# Fitting a helical minibinder to a Nostoc methyltransferase

This site asks a binder to cover aromatic and aliphatic side chains, spread over helices, strands and loops, while accommodating the charged groups among them. Burying hydrocarbon is generally favorable, but taking water from a polar group has a cost. The target is a class I SAM-dependent methyltransferase from an unclassified Nostoc, and the binder has 68 residues. Every ranking here is computed from predicted structures, and nothing is measured.

Target sequence: MDIYDADRANYYDLLFQYICTEYHEEVVKSLFPIIRDSNNILEIGVGTGLVAERVLKLKPNCNFTGIDISKQMLDLAKKRLGNKIKLVECDVLNMQLEESFDLAYSNSGVWYFLDTNTDNDTDNEYLLCSHINSIENNIIALRRVAEHLKMNGLLVLSAQGMHTDNVDKLPGDIIYQVKVSKTDTGIKRQYTVIRENNGEIISDTTGDFLILDSNKTKQLMEESGFEQIGIEGNKKLGKNFFLSKFHVYQKR

Starting binder: MKLSEEEKREELEELLDELEILLKMFIRASEVIANHGGNVDPIIFDMYYNVKQDIFDTLEEMEEVINS

Modelled complex:
Amino acid sequence: MDIYDADRANYYDLLFQYICTEYHEEVVKSLFPIIRDSNNILEIGVGTGLVAERVLKLKPNCNFTGIDISKQMLDLAKKRLGNKIKLVECDVLNMQLEESFDLAYSNSGVWYFLDTNTDNDTDNEYLLCSHINSIENNIIALRRVAEHLKMNGLLVLSAQGMHTDNVDKLPGDIIYQVKVSKTDTGIKRQYTVIRENNGEIISDTTGDFLILDSNKTKQLMEESGFEQIGIEGNKKLGKNFFLSKFHVYQKR
Amino acid sequence: MKLSEEEKREELEELLDELEILLKMFIRASEVIANHGGNVDPIIFDMYYNVKQDIFDTLEEMEEVINS
Repeated sequence: MDIYDADRANYYDLLFQYICTEYHEEVVKSLFPIIRDSNNILEIGVGTGLVAERVLKLKPNCNFTGIDISKQMLDLAKKRLGNKIKLVECDVLNMQLEESFDLAYSNSGVWYFLDTNTDNDTDNEYLLCSHINSIENNIIALRRVAEHLKMNGLLVLSAQGMHTDNVDKLPGDIIYQVKVSKTDTGIKRQYTVIRENNGEIISDTTGDFLILDSNKTKQLMEESGFEQIGIEGNKKLGKNFFLSKFHVYQKR
Repeated sequence: MKLSEEEKREELEELLDELEILLKMFIRASEVIANHGGNVDPIIFDMYYNVKQDIFDTLEEMEEVINS
């Protein structure tokens, strides 16, 4: 489902560039040691190509493919990157590319990890968060990724902080509220933005996510053909924002 | 764990670099929200909140280093 029309995708792209330039630099600093020797790279959830652009500056000769479900996002990525990248509109569940990759990565896409505020030397307190709401479909999607990786190829998934409830008063008489509630398979996040002075609902959206603890995550990944080989990057930006930290899996 | 004075200085310098990034993002997100009267993608609000929390976490870490 394409949730962005052309105007909204362009607006998103401009605001993220303005706000997040330094964050994207940190993402690439953390990602580069992992991808340094990879010549054939897939980005799952390439969006408008902001991370891909920075990767390609450091690896201008790599063979880079980006996939996304949103045609509108991909149109902007094409404007940004031109022929430096191959872009494919597809759902990871139905992915059928003619290429095998050294490495696939996703930054805040279909799959990402929710990190706890504990030191992760033991890594006991992370959760897998997925936009795919069933274990069965996650296995299908992950196996599709594995089929597109070379022997011993890597799957690299970003981490961020936990989803928490919050209520905040912001400039302009705005109330921002997030409510996180448990579902049968994970969590629901409900986002409400209200103009305080008149009660106008400016925005009211919901996201549903599958959540797996570390044991169930290990089972899922192993059944899908992957073994975790490390956690790389840094957590200098804390546990509540898009971290520059990655869980690294190897195809078995 | 006790840090030497040089170790404290090095750790504080790293935390200050992180804090600078977080403050820039926070200021920019605040400007965007205010300039649009709150009519922005929900992800911008989520980012604003999370960056604010990370600022306070960074300040707490700096205090812990100073008092170690």

Each round makes swaps in the template, the best binder so far.

## Round 1: Tyr49Gly + Lys52Gly

Tyr49Gly + Lys52Gly ranks worse than the starting template. The binder's second helix gives up packing against target Asn166 and a salt bridge to Asp168. Glycine may also destabilize the helix.

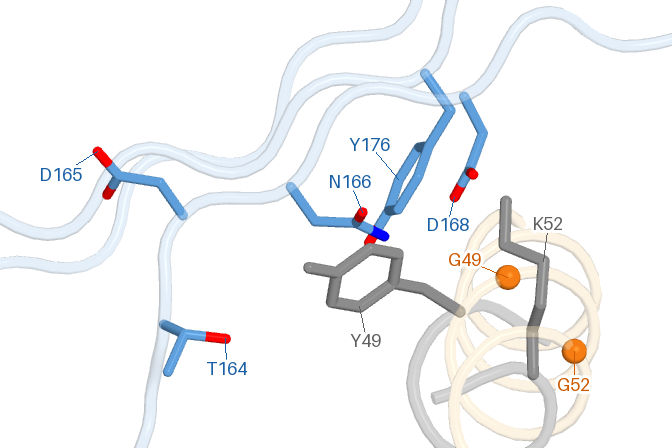
Tyr49Gly + Lys52Gly near target Asn166 and Asp168, with old side chains gray, new ones orange and target residues blue. The close-ups each come from a single predicted structure, whose polar contacts are dashed; only those that persist from model to model count as bonds in the text.

## Round 2: Ile21Gln + Ala29Val + Phe45Tyr + Tyr48Ile

With Ile21Gln + Ala29Val + Phe45Tyr + Tyr48Ile, the design ranks far worse. The original residues meet the target's helical Ile19, Glu22 and Glu26 and its strand surface around Leu170. The variant cannot be placed reliably, so contacts cannot explain the drop.

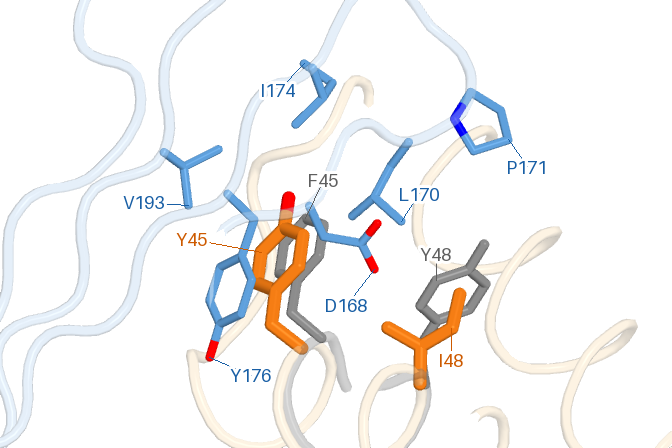
Phe45Tyr + Tyr48Ile near target Leu170, Ile174 and Tyr176.

## Round 3: Asp41Ser

Asp41Ser ranks about the same, and the template stays. This loop residue trades a salt bridge with target Arg8 for packing against Tyr12, suggesting that the bridge is replaceable.

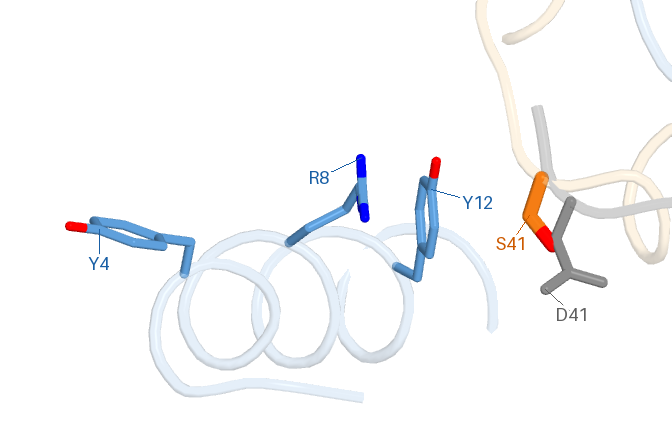
Asp41Ser beside target Arg8 and Tyr12.

## Round 4: Asp46Ile

The single swap Asp46Ile ranks worse. From the second helix, aspartate hydrogen-bonds to target Tyr176 and pairs with Arg189, whereas isoleucine only rests against Tyr176 and Tyr191. Hydrocarbon contact apparently cannot repay the lost polar interactions.

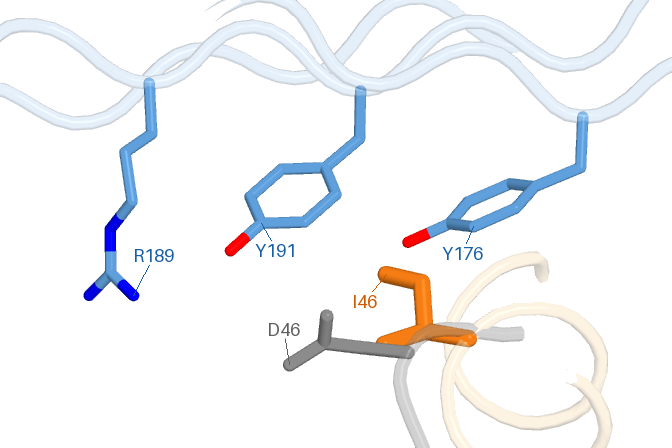
Asp46Ile among target Tyr176, Arg189 and Tyr191.

## Round 5: Glu31Phe + Asp41Glu + Asp46Val + Val51Phe

Together, Glu31Phe + Asp41Glu + Asp46Val + Val51Phe rank worse. The swaps remove the carboxylates that engage target Tyr18, Tyr176 and Arg189. That may contribute, but the modelled complex is too uncertain to show new contacts.

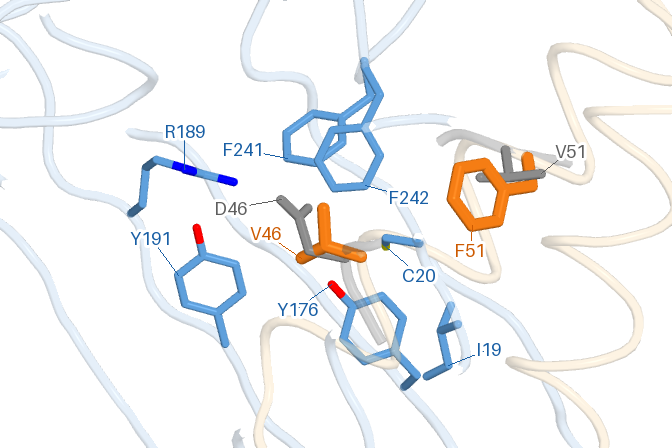
Asp46Val + Val51Phe with target Tyr176, Arg189 and Phe242.

## Round 6: Arg28Asn + Glu31His

Arg28Asn + Glu31His, in the first helix, ranks worse. Asparagine hydrogen-bonds to target Tyr18 but lacks arginine's salt bridge to Glu22, while histidine only grazes Tyr18, glutamate's former hydrogen-bond partner. Either loss could matter.

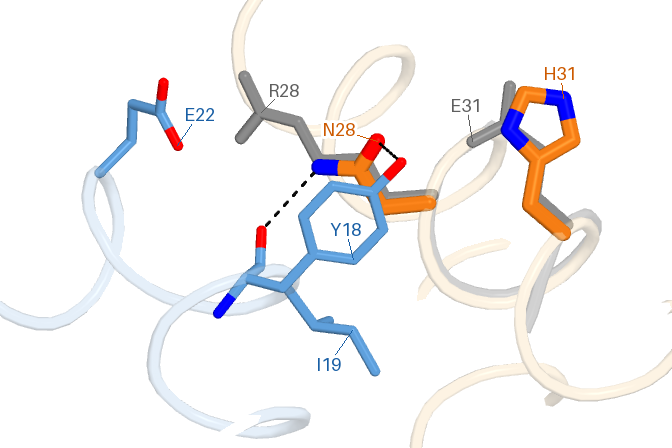
Arg28Asn + Glu31His beside target Tyr18, Ile19 and Glu22.

## Round 7: Glu18Arg + Ile43Glu

Glu18Arg + Ile43Glu ranks better and becomes the template. In the first helix, the old glutamate merely lies against target Lys236. Arginine hydrogen-bonds to that residue's backbone and extends along Leu237 and Gly238. Binder position 43 touches target Phe16 either way, so arginine is the likelier, though unproven, contributor.

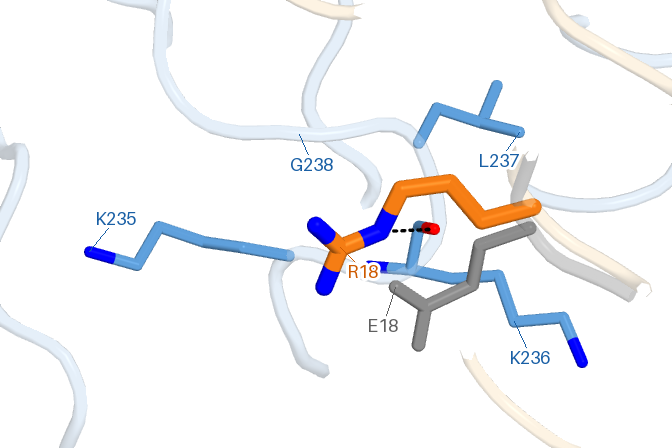
Glu18Arg along target Lys236, Leu237 and Gly238.

## Round 8: His36Asn + Pro42Phe

The pair His36Asn + Pro42Phe ranks worse. Asparagine loses histidine's hydrogen bond and packing with target Tyr11. Phenylalanine meets target Tyr191 as proline does, so its bulk finds no new partner at the start of the second helix.

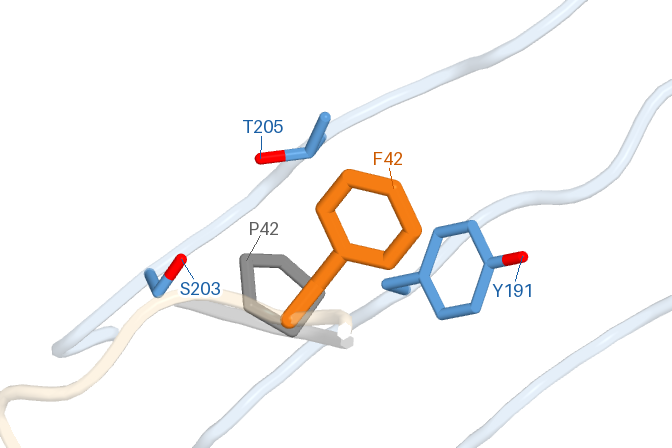
Pro42Phe near target Tyr191 and Ser203.

## Round 9: Ala34Glu + Gly37Lys + Val51Ala

With Ala34Glu + Gly37Lys + Val51Ala the binder ranks better, and all three carry forward. Glutamate reaches target Pro171, where alanine has no lasting contact, and the loop backbone at binder Lys37 hydrogen-bonds to target Arg195. Binder Ala51 largely withdraws from target Phe242. Farther away, binder Lys24 gains a salt bridge to target Glu22, further blurring the credit.

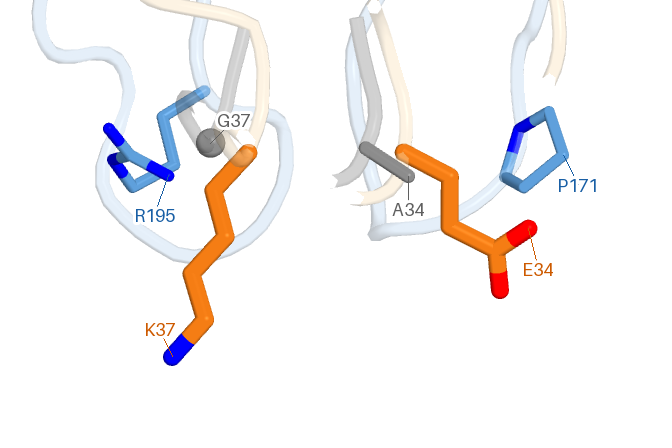
Ala34Glu + Gly37Lys near target Pro171 and Arg195.

## Round 10: Phe45His

On its own, Phe45His ranks better and joins the template. Histidine keeps phenylalanine's contacts with target Leu170, Ile174, Tyr176 and Val193, adding packing and a hydrogen bond with Tyr191. A compact polar ring seems to suit this hydrophobic strand surface with its tyrosine hydroxyls.

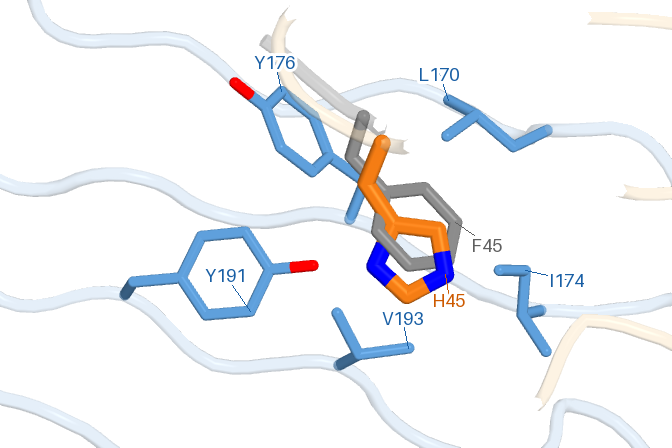
Phe45His among target Leu170, Ile174, Tyr176, Tyr191 and Val193.

## Round 11: Asp54Leu

Asp54Leu ranks far worse. This second-helix aspartate hydrogen-bonds to the backbone of target Phe241 and Phe242. Leucine still touches Phe241, but its side chain cannot accept hydrogen bonds. Despite its aromatic residues, the target loop appears to need a polar partner here.

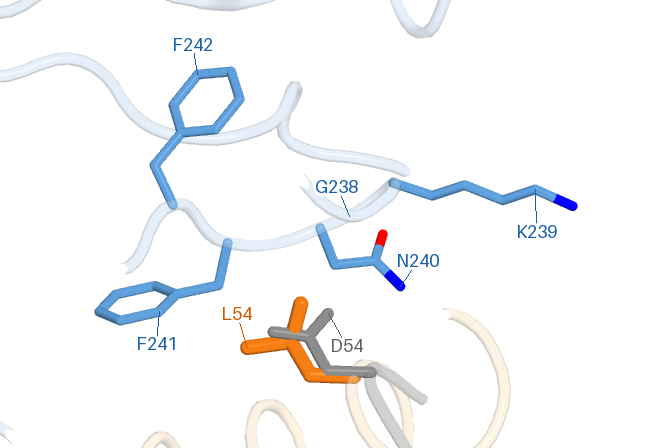
Asp54Leu beside target Asn240, Phe241 and Phe242.

## Round 12: Glu11Arg + Arg18Trp + Ala29Ser + Met47Ile

The combination Glu11Arg + Arg18Trp + Ala29Ser + Met47Ile ranks better and is kept. Binder Arg18 by now only skims the target, whereas tryptophan lies against Tyr23, Glu26, Leu237 and Phe242 and hydrogen-bonds to Asn240. Binder Arg11 newly reaches the backbone of target Lys236. Serine retains contact with target Ile19, and isoleucine keeps methionine's partners except Cys20. The broad indole spanning helix and loop plausibly helps, but its effect is not isolated.

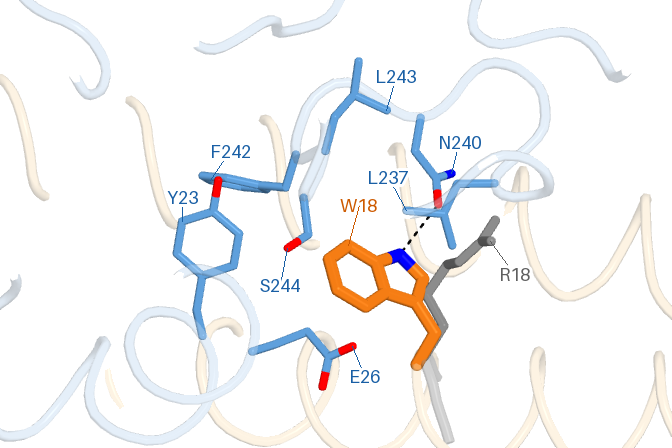
Arg18Trp among target Tyr23, Glu26, Leu237, Asn240 and Phe242.

## Round 13: Ile21Phe + Asn39Leu + Glu60Phe

Ile21Phe + Asn39Leu + Glu60Phe ranks worse. Binder position 21 loses target Glu22 and Glu26, and position 60 loses its salt bridge to target Lys239, although leucine adds contact with Ile174. Binder Trp18 also parts from target Tyr23, Asn240 and Phe242, perhaps crowded by the new ring a turn away.

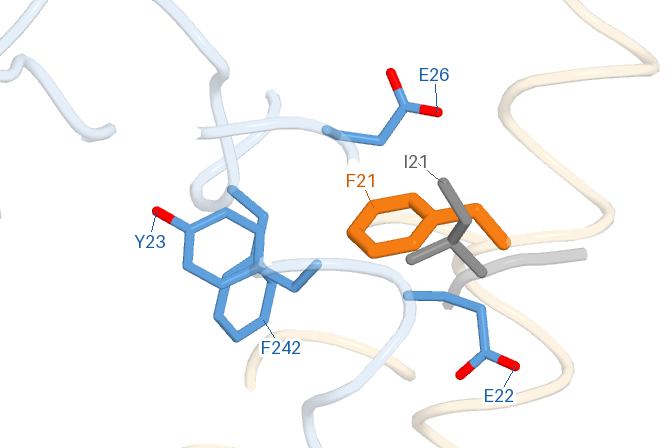
Ile21Phe near target Glu22, Tyr23 and Glu26.

## Round 14: Met25Leu + Arg28Lys + Asp46Glu

Met25Leu + Arg28Lys + Asp46Glu ranks roughly level and is not adopted. Leucine covers the same target patch around Ile19 and Tyr23, and lysine preserves the bridge to Glu22. Glutamate loses target Tyr176 but still pairs with Arg189. Alongside round 4, this suggests that charge matters most at binder position 46.

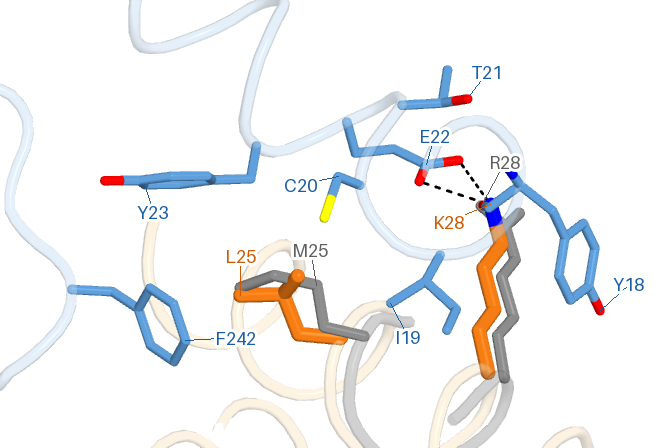
Met25Leu + Arg28Lys against target Ile19, Glu22 and Tyr23.

## Round 15: Glu34Lys

After Glu34Lys the ranking hardly moves, so glutamate stays. Its hydrogen bond to the backbone of target Gly172 gives way to glancing contact with Pro171 and Gly172, apparently at little cost.

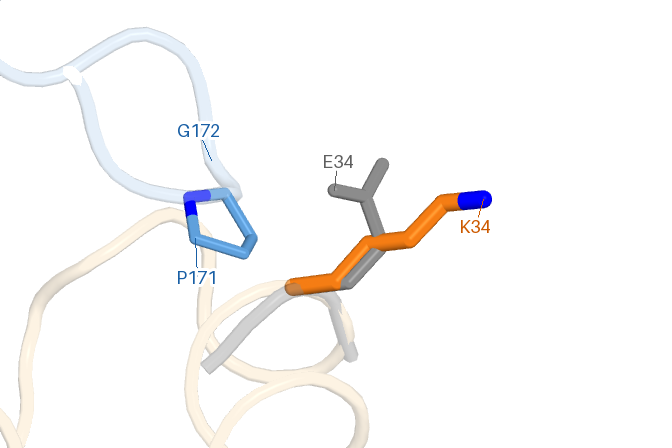
Glu34Lys beside target Pro171 and Gly172.

## Round 16: Arg11Leu

Arg11Leu ranks about even, leaving the template unchanged. Leucine loses both the packing and the backbone hydrogen bond with target Lys236, which suggests that arginine contributes little to the gain in round 12.

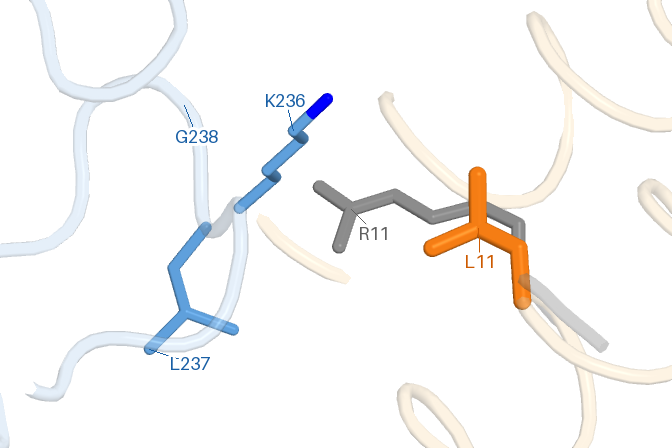
Arg11Leu near target Lys236 and Leu237.

## Round 17: Arg11Glu + Trp18Arg + Lys37Gly + His45Met

The variant Arg11Glu + Trp18Arg + Lys37Gly + His45Met ranks worse. Arginine surrenders tryptophan's broad packing, and methionine loses target Ile174 and Tyr191. Glutamate forms a salt bridge with target Lys236, and glycine keeps the backbone hydrogen bond to Arg195, so the lost rings are the likeliest cause.

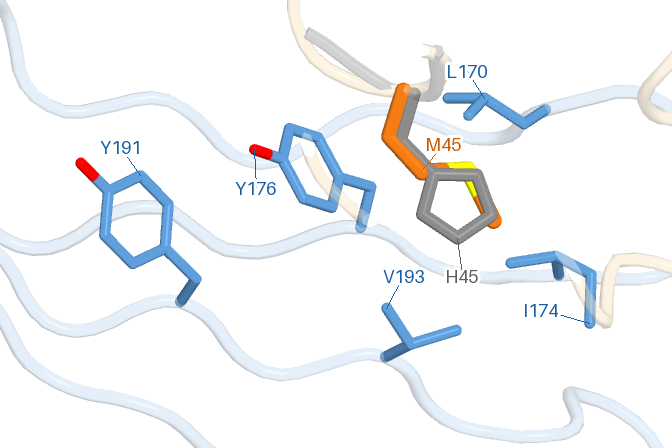
His45Met among target Leu170, Ile174, Tyr176 and Tyr191.

## The final design and what the target wants

The best design is the round 12 template, which accumulates the swaps of rounds 7, 9, 10 and 12. It ranks far better than the start, and its interface is predicted with confidence.

Final binder: MKLSEEEKRERLEELLDWLEILLKMFIRSSEVIENHKGNVDPEIHDIYYNAKQDIFDTLEEMEEVINS

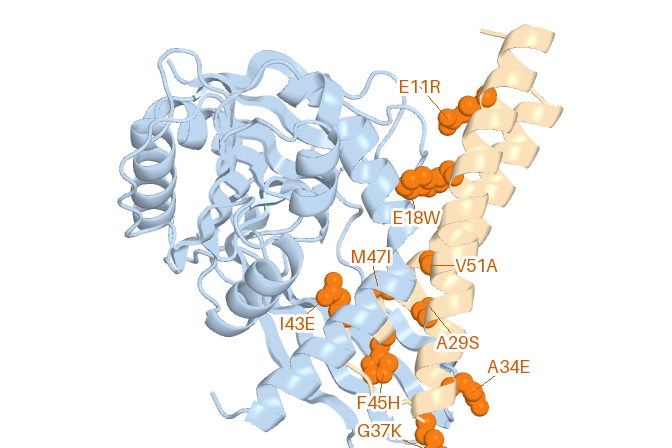
The final complex, with the target pale blue, the binder pale orange and side chains that differ from the start as orange spheres.

The clearest preferences come from single swaps in the binder's second helix. The predictions favor aspartate at 54 against the backbone of target Phe241 and Phe242, an acid at 46 facing target Arg189, and histidine at 45 to combine packing with a hydrogen bond to target Tyr191. Tyrosine and methionine at 45 appear only in combinations that rank worse.

Grouped swaps give more tentative support to binder Trp18 between the target's helix and loop, Ile21 beside it, an aliphatic side chain at 25 and a positive one at 28 facing target Glu22. They also favor retaining binder His36, Tyr49 and Lys52. Binder positions 11, 34 and 41 tolerate the single swaps tried.

For predicted binding, the main thing to avoid is replacing the acids at 46 and 54 with hydrocarbon. Helical glycines and extra bulk next to binder Trp18 are also suspect. Overall, the predictions favor covering the target's hydrophobic patches while keeping partners for the polar groups at their edges.